Nanobody variants against a Bacillales glutamyl-tRNA synthetase

The nanobody covered a mostly helical surface of glutamyl-tRNA synthetase from Bacillales, where leucine, methionine, valine and two adjacent phenylalanines lay among polar side chains and neighbouring loops.

Target sequence, possibly a single domain: MGTQINCALSKEMSYAGEIVPLSEMFFKEMPALGEEEQQVINGEQVPELMTHLFSKLEALEPFEAAEIKKTIKEVQKETGIKGKQLFMPIRVAVTGQMHGPELPNTIEVLGKEKVLNRLKQYK

Starting nanobody: QVQLVESGGGLVQAGGSLRLSCAASGSISDQSIMGWYRQAPGKQRELVAAINSAGRTEYADSVKGRFTISRDNAKNTVYLQMNSLKPGDTAVYYCNLINFTRRSLGNYWGQGTQVTVSS

Folding the sequences together gives this model.
Amino acid sequence: MGTQINCALSKEMSYAGEIVPLSEMFFKEMPALGEEEQQVINGEQVPELMTHLFSKLEALEPFEAAEIKKTIKEVQKETGIKGKQLFMPIRVAVTGQMHGPELPNTIEVLGKEKVLNRLKQYK
Amino acid sequence: QVQLVESGGGLVQAGGSLRLSCAASGSISDQSIMGWYRQAPGKQRELVAAINSAGRTEYADSVKGRFTISRDNAKNTVYLQMNSLKPGDTAVYYCNLINFTRRSLGNYWGQGTQVTVSS
């Protein structure tokens, strides 16, 4: 019953203002970025950040939230990139969003292959 | 605080069909993802199919056209219709629920149900 209304609304908005469930980021190959997200990912520090993060995550075993959290801290130490300059580009790259649940847990659930594919374009 | 109860596995001849069910109970987000994974002896667990509450689906290439995932949001139950079964589909099938919200993420697994496809 409500499904027909939601389906029609989704079709009407698919080109410019699509309403997208939060879970869609788990199905897409690459997340779509808005203007604010694009500015975050275009930061001068981002290529260095992503090169370091990609290399460490590629080699990481096990690919679990605790180890991912440690890996992000290692990148912080090695690059000197801290705070929002560290976390926001990673979140935008892997989810396409400025907000969401804890980043290491999100990365774990997305999985190594999908995460690496999303990061590689920003190296 | 999510529990998953699987059913529908068993033994079937090649070319046959099975339907798996998984009922979720507890505090379940309207952003949740439900799905099926499988693991054959000596192999890594692999995605078979996933579905979100809006009906978006994803399938492993090896099952496209043969398997159909569906979801009853009112019952928080996911189904896997498995047609044209092959011996290579033999595995333990696990129900999965990702309980995704803006603030938290829970990842839950069922106990698994055996599917055996004989030649």
């Amino acid at each position: 019953m409500g499904t027909q209304i939601n389906c029609a609304l989704s079709k009407e908005m698919s080109y410019a203002g699509e309403i997208v469930p939060l879970s869609e980021m788990f199905f897409k190959e690459m997340p779509a970025l808005g203007e604010e997200e694009q500015q975050v990912i275009n930061g001068e520090q981002v290529p260095e950040l992503m090169t370091h993060l990609f290399s460490k995550l590629e080699a990481l075993e096990p690919f679990e939230a605790a180890e991912i959290k440690k890996t992000i801290k290692e990148v912080q130490k090695e690059t000197g990139i801290k705070g929002k300059q560290l976390f926001m580009p990673i979140r935008v790259a892997v989810t396409g969003q400025m907000h969401g649940p804890e980043l290491p847990n999100t990365i774990e659930v997305l999985g190594k292959e999908k995460v690496l594919n999303r990061l590689k374009q920003y190296k | 605080q999510v529990q998953l109860v699987e059913s529908g596995g068993g033994l079937v001849q090649a070319g046959g069909s099975l339907r798996l069910s998984c009922a979720a109970s507890g505090s379940i987000s309207d952003q949740s993802i439900m799905g099926w994974y499988r693991q054959a002896p000596g192999k890594q667990r692999e995605l078979v199919a996933a579905i979100n509450s809006a009906g978006r689906t994803e399938y492993a290439d090896s099952v496209k056209g043969r398997f159909t995932i569906s979801r009853d949001n009112a019952k928080n139950t996911v189904y896997l219709q498995m047609n044209s079964l092959k011996p290579g589909d033999t595995a333990v099938y696990y129900c999965n629920l990702i309980n995704f919200t803006r603030r938290s993420l829970g990842n839950y697994w069922g106990q698994g149900t055996q599917v055996t496809v004989s030649s």

Residues were numbered sequentially along each chain, not by an antibody scheme. All structures and outcomes came from computation, and none was measured in an experiment.

At the start, the binder's CDR1 lay against target P21, L22, S23, F26 and F27, CDR2 gathered around target F27, and CDR3 reached from target L22 to P101 and V109. Each variant was made from the working design, the best so far, and compared with it. All swaps were in the binder.

1. Q31T/R56N/N107F ranked far worse. Binder Q31 had hydrogen-bonded to the target L22 backbone, R56 had formed a salt bridge with target E24, and N107 had rested on target V109. The variant could not be placed reliably, so the loss of those polar bonds was only a possible cause.

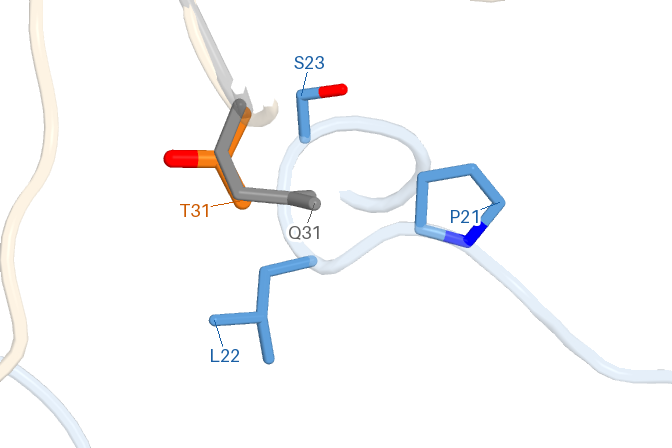
Q31T laid onto the earlier pose near target P21, L22 and S23, with the old side chain gray, the new one orange and target residues blue. The close-ups each come from a single predicted structure, whose polar contacts are dashed; some don't hold up in repeat predictions, and the text doesn't count them.

2. E58S/F100R/L105R came out far behind in the prediction. Binder E58 had touched target F27, while F100 and L105 in CDR3 had covered target L22, M25, F26, P101 and V109. No dependable pose emerged; two arginines probably suited this nonpolar patch poorly.

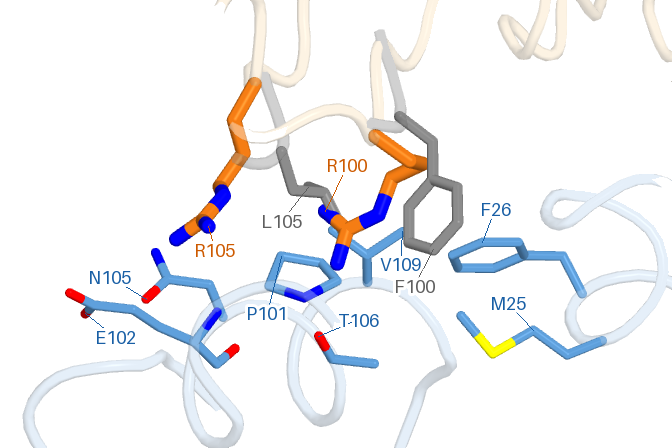
F100R and L105R laid onto the earlier pose, near target M25, F26, P101 and V109.

3. Q31L/I33S/F100Y was predicted to be very harmful. It removed the amide that bonded to target L22 and the isoleucine lying on target S23, F26 and F27. With no trustworthy pose, the three swaps could not be disentangled.

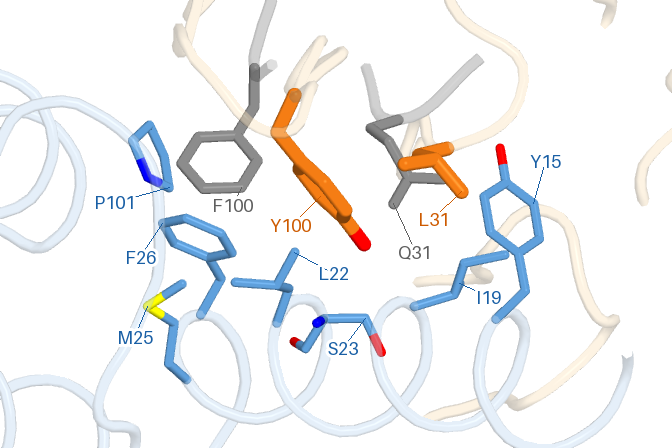
F100Y and Q31L beside target L22, M25, F26 and P101.

4. I98A/R103Y/S104A left predicted binding essentially unchanged. Alanine at binder 98 still reached target V109, and positions 103 and 104 only grazed target P101 before and after, which may explain their tolerance. The swaps were not kept.

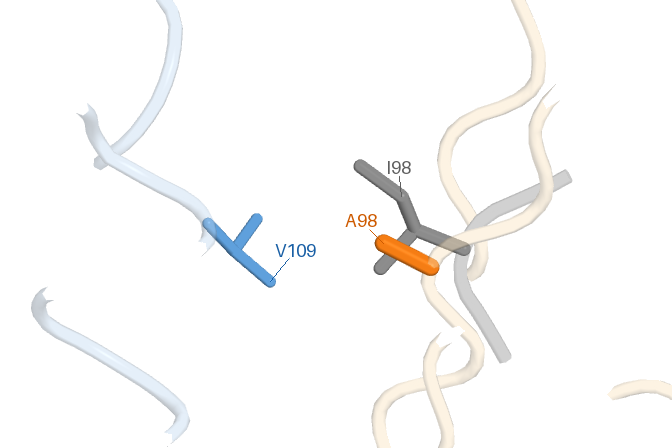
I98A beside target V109.

5. With L105E, the modelled interface deteriorated. The glutamate kept contact with target P101 and V109 and added a hydrogen bond to target T106, but binder F100 lost target F26. The bond probably did not repay the cost of placing a charge among nonpolar groups.

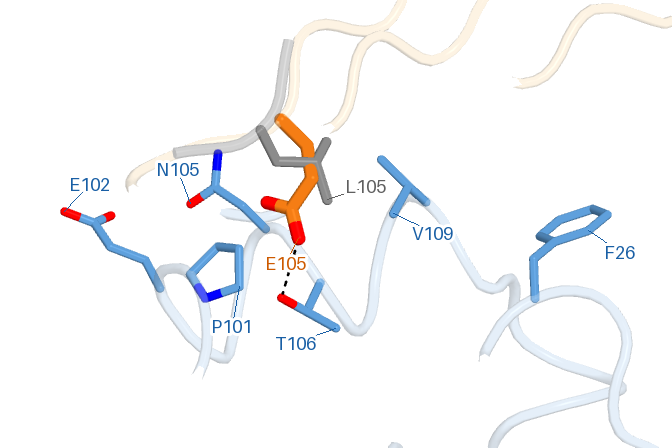
L105E among target P101, T106 and V109.

6. Q31L/R102F/N107W ranked worse. In a shifted pose, L31 met target I19, F102 met target Y15 and I19, and W107 lay on target E108 and V109. The hydrogen bonds from binder 31 to target L22 and from N52 to target S23 disappeared, perhaps outweighing the added packing.

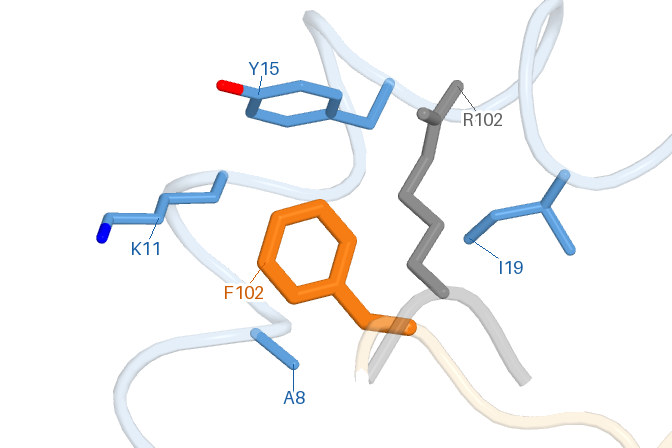
R102F near target Y15 and I19, with the old binder laid onto the new pose.

7. Predicted binding was reduced by I33A/N52H/F100Y. A33 kept only target F27, and H52 had no stable partner, whereas Y100 retained the phenylalanine's contacts. The binder moved, taking its R56 and E58 off target F27. This pointed toward positions 33 and 52 without isolating either.

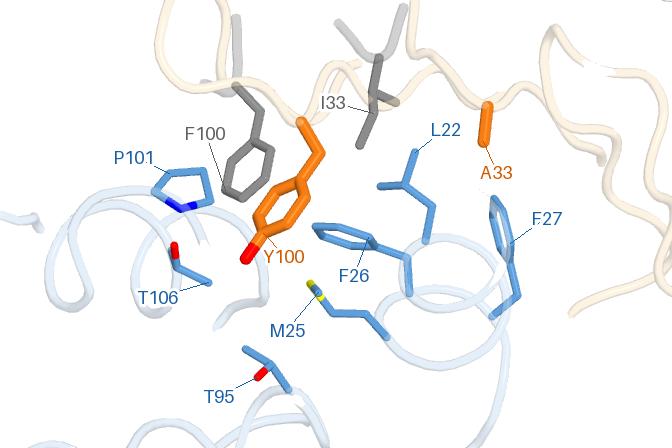
F100Y and I33A with target L22, M25, F26 and F27.

8. I98W alone fell far behind in the prediction. The isoleucine in CDR3 had sat against target V109, and the variant found no reliable placement. The indole was probably too large for that space.

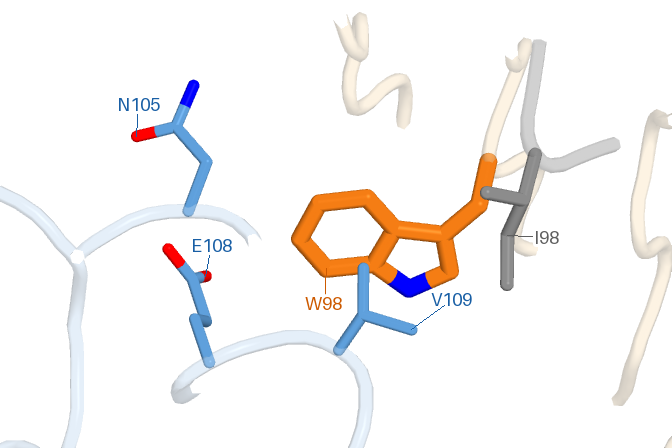
I98W near target N105, E108 and V109.

9. N52Y/R56N ranked far worse. These CDR2 swaps removed the side chains that bonded to target S23 and E24 and flanked target F27. The pose was uncertain, although crowding by the tyrosine was a plausible contributor.

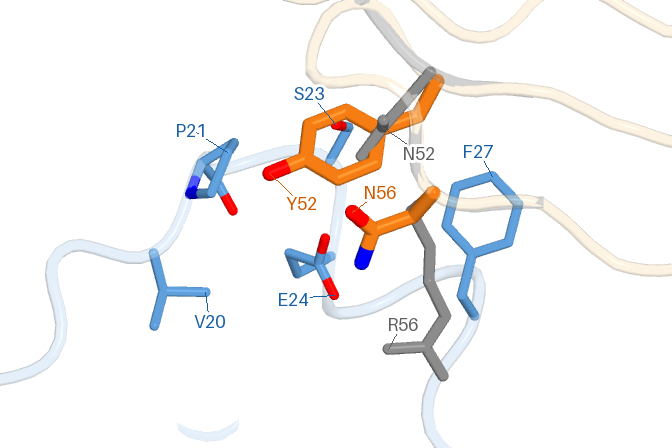
N52Y and R56N laid onto the earlier pose, near target S23, E24 and F27.

10. N52D/I98K improved the modelled interface and became the working design. K98 lay along target F26 and V109 and hydrogen-bonded to the V109 backbone, as suits a slender chain with a polar tip. D52 touched target S23 and F27 without the former hydrogen bond. As the pose shifted, binder N107 bonded to target E108 and R56 lost its salt bridge. Neither swap was tested alone.

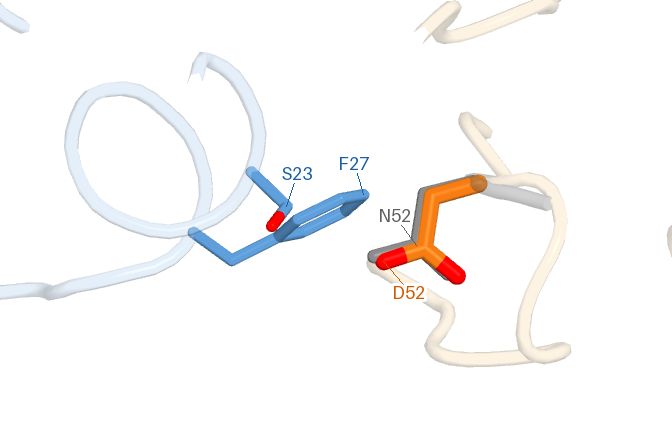
N52D beside target S23 and F27, with the old binder laid onto the new pose.

11. N99Q/F100Y/G106S came out ahead in the prediction and was carried forward. Y100 kept the ring's contacts with target I19, L22 and P101 and added a hydrogen bond to the target V20 backbone, while D52 gained one to target S23. Binder 99 and 106 remained marginal, making the tyrosine the likeliest contributor, though not an isolated one.

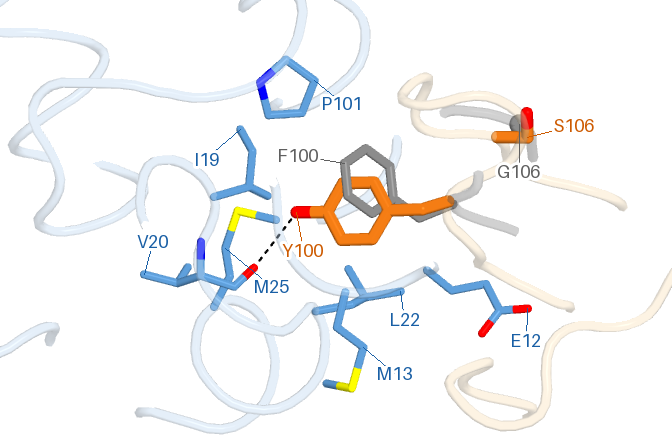
F100Y and G106S with target I19, V20, L22 and P101.

12. Q31F/R103D sharply reduced predicted binding. Binder Q31 had by then been resting on target E12, but F31 occupied target M25, F26, P101, T106 and V109, while D103 brushed target F27. The new ring may have competed with CDR3 for that patch; the pose changed and D52 lost its bond to target S23.

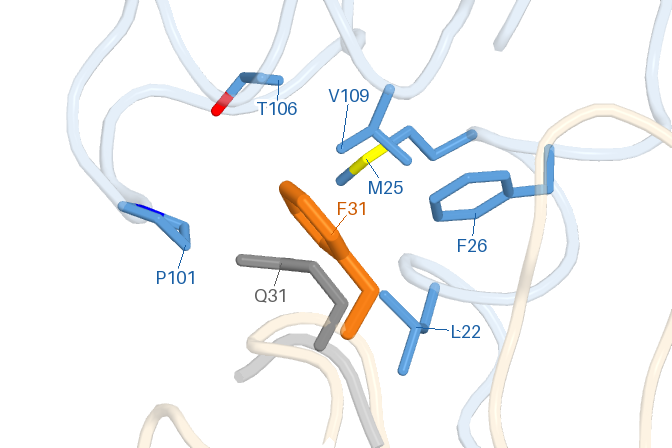
Q31F near target M25, F26, P101 and V109, with the old binder laid onto the new pose.

13. L105A was predicted to be helpful and joined the working design. The leucine had covered target L22, P101, T106 and V109, whereas alanine touched only target N105. In the adjusted pose, binder Y100 gained target M25 and T106 but gave up its bond to target V20. A smaller neighbour apparently let the ring settle more fully against the target.

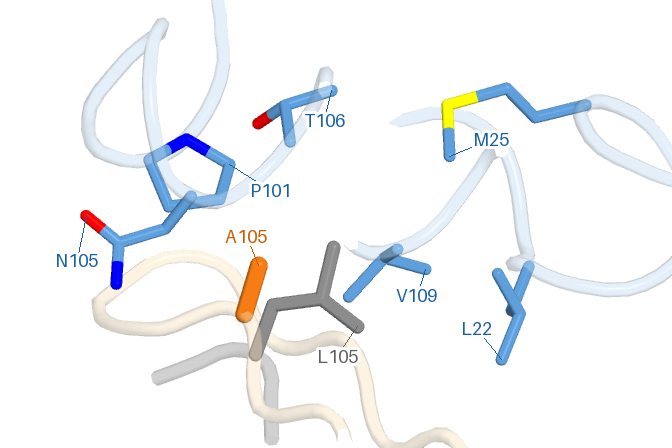
L105A among target P101, N105, T106 and V109.

14. Q31Y/R102W ranked about level and was not adopted. Both positions had been peripheral; now Y31 lay on target I19, L22, S23 and F26, and W102 on target L22 and Q97. The binder shifted, and its I33, A50 and D52 lost contact with target L22, F27 and S23 respectively, so gains and losses may have cancelled.

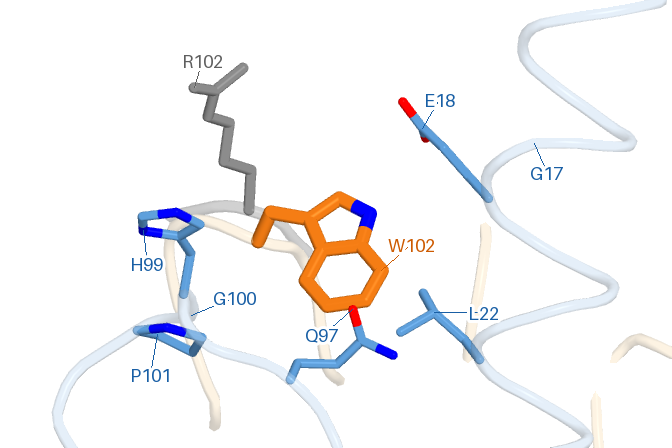
R102W near target L22, Q97 and P101.

15. The modelled interface deteriorated greatly with M34A/Y100F/T101G. F100 lost target I19, but binder 34 had no lasting target contact and 101 only skimmed the surface. The contacts did not explain so large a drop; weaker internal support for the loops was one possibility.

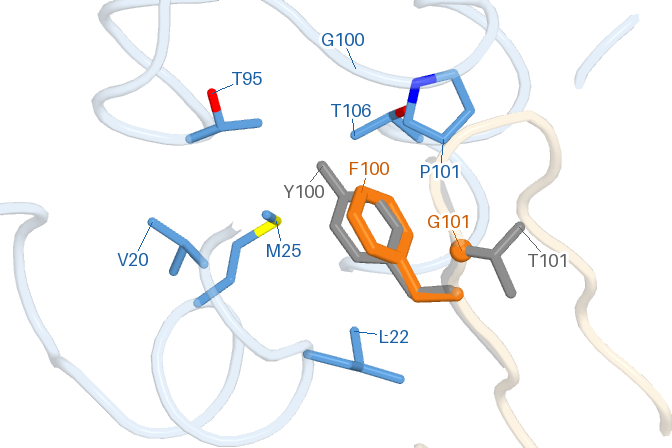
Y100F and T101G with target L22, M25, P101 and T106.

16. Y100F by itself ranked worse. The ring still met target L22, M25, P101 and T106 but no longer target I19. This isolated a benefit of the hydroxyl, perhaps through its extra reach, since the working design already lacked the bond to target V20. It also suggested that M34A, T101G or both had deepened the previous loss.

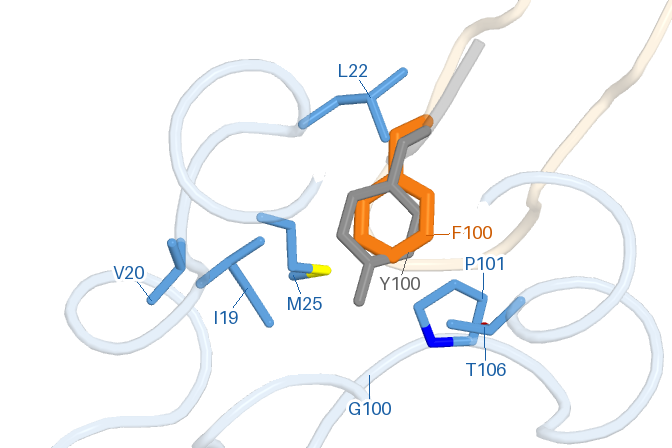
Y100F among target I19, V20, L22 and M25.

17. D52N/Y100F/A105L was predicted to be strongly harmful. With these starting residues restored, N52 bonded to target S23, L105 covered target F26, P101 and V109, and F100 moved onto target L22, S23 and F26. Binder R56 regained its salt bridge to target E24, while binder E58 lost one to target K114. The ring's departure from target M25, P101 and T106 fitted the idea that leucine crowded it.

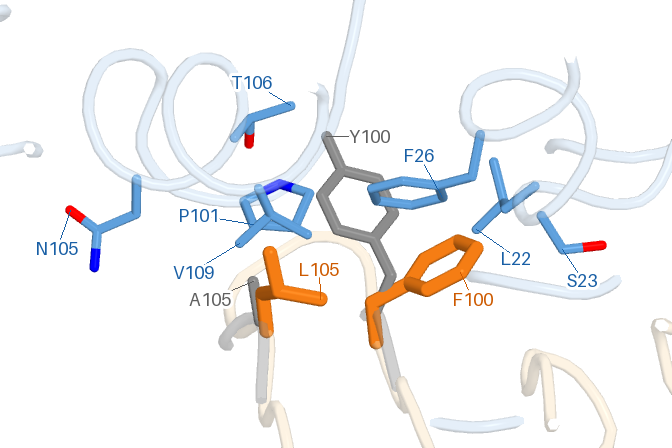
Y100F and A105L near target L22, F26, P101 and V109, with the old binder laid onto the new pose.

18. S106F was predicted to be harmless but brought no gain, and serine stayed. Either side chain only brushed target V109, suggesting that this CDR3 position lay at the edge of the interface.

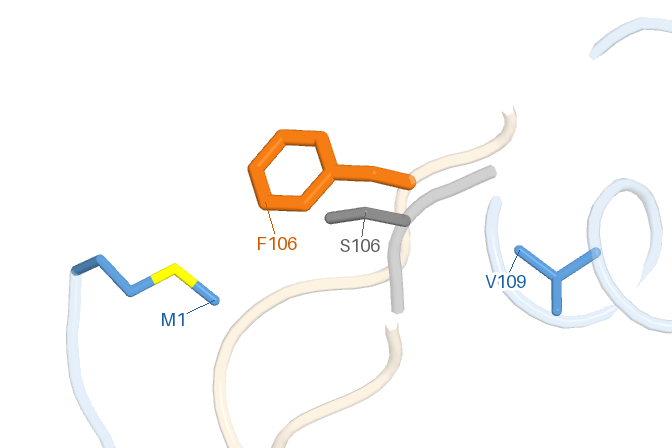
S106F with target M1 and V109.

The best design was variant 13, which carried N52D/I98K/N99Q/F100Y/L105A/G106S. It ranked far better than the start, and its interface was predicted with confidence.

Final nanobody: QVQLVESGGGLVQAGGSLRLSCAASGSISDQSIMGWYRQAPGKQRELVAAIDSAGRTEYADSVKGRFTISRDNAKNTVYLQMNSLKPGDTAVYYCNLKQYTRRSASNYWGQGTQVTVSS

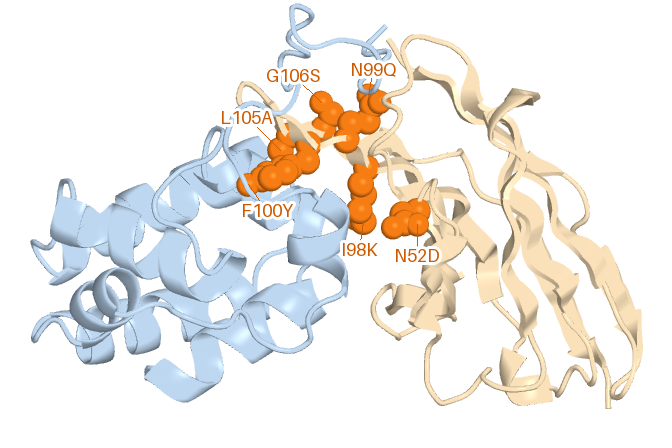
The whole final complex, with the target pale blue, the binder pale orange and side chains that differ from the start as orange spheres.

The predictions favored a CDR3 built around tyrosine at 100, covering target I19, L22, M25, P101 and T106, with a small alanine at 105 nearby. They also favored a slender lysine at 98, reaching across target F26 to the V109 backbone, in combination with aspartate at 52 beside target S23. Binder I33, A50, D52, R56 and E58 enclosed target F27, while polar links joined binder E58 to target K114 and binder N107 to target E108.

Single swaps argued against tryptophan at 98, glutamate or leucine at 105, and removal of the hydroxyl at 100. Combined swaps argued, less specifically, against arginines on the nonpolar patch, a smaller residue at 33, rings at 52 and asparagine at 56. Variants with larger hydrophobic groups at 31, 102 or 106 brought no predicted gain, even when they made new contacts.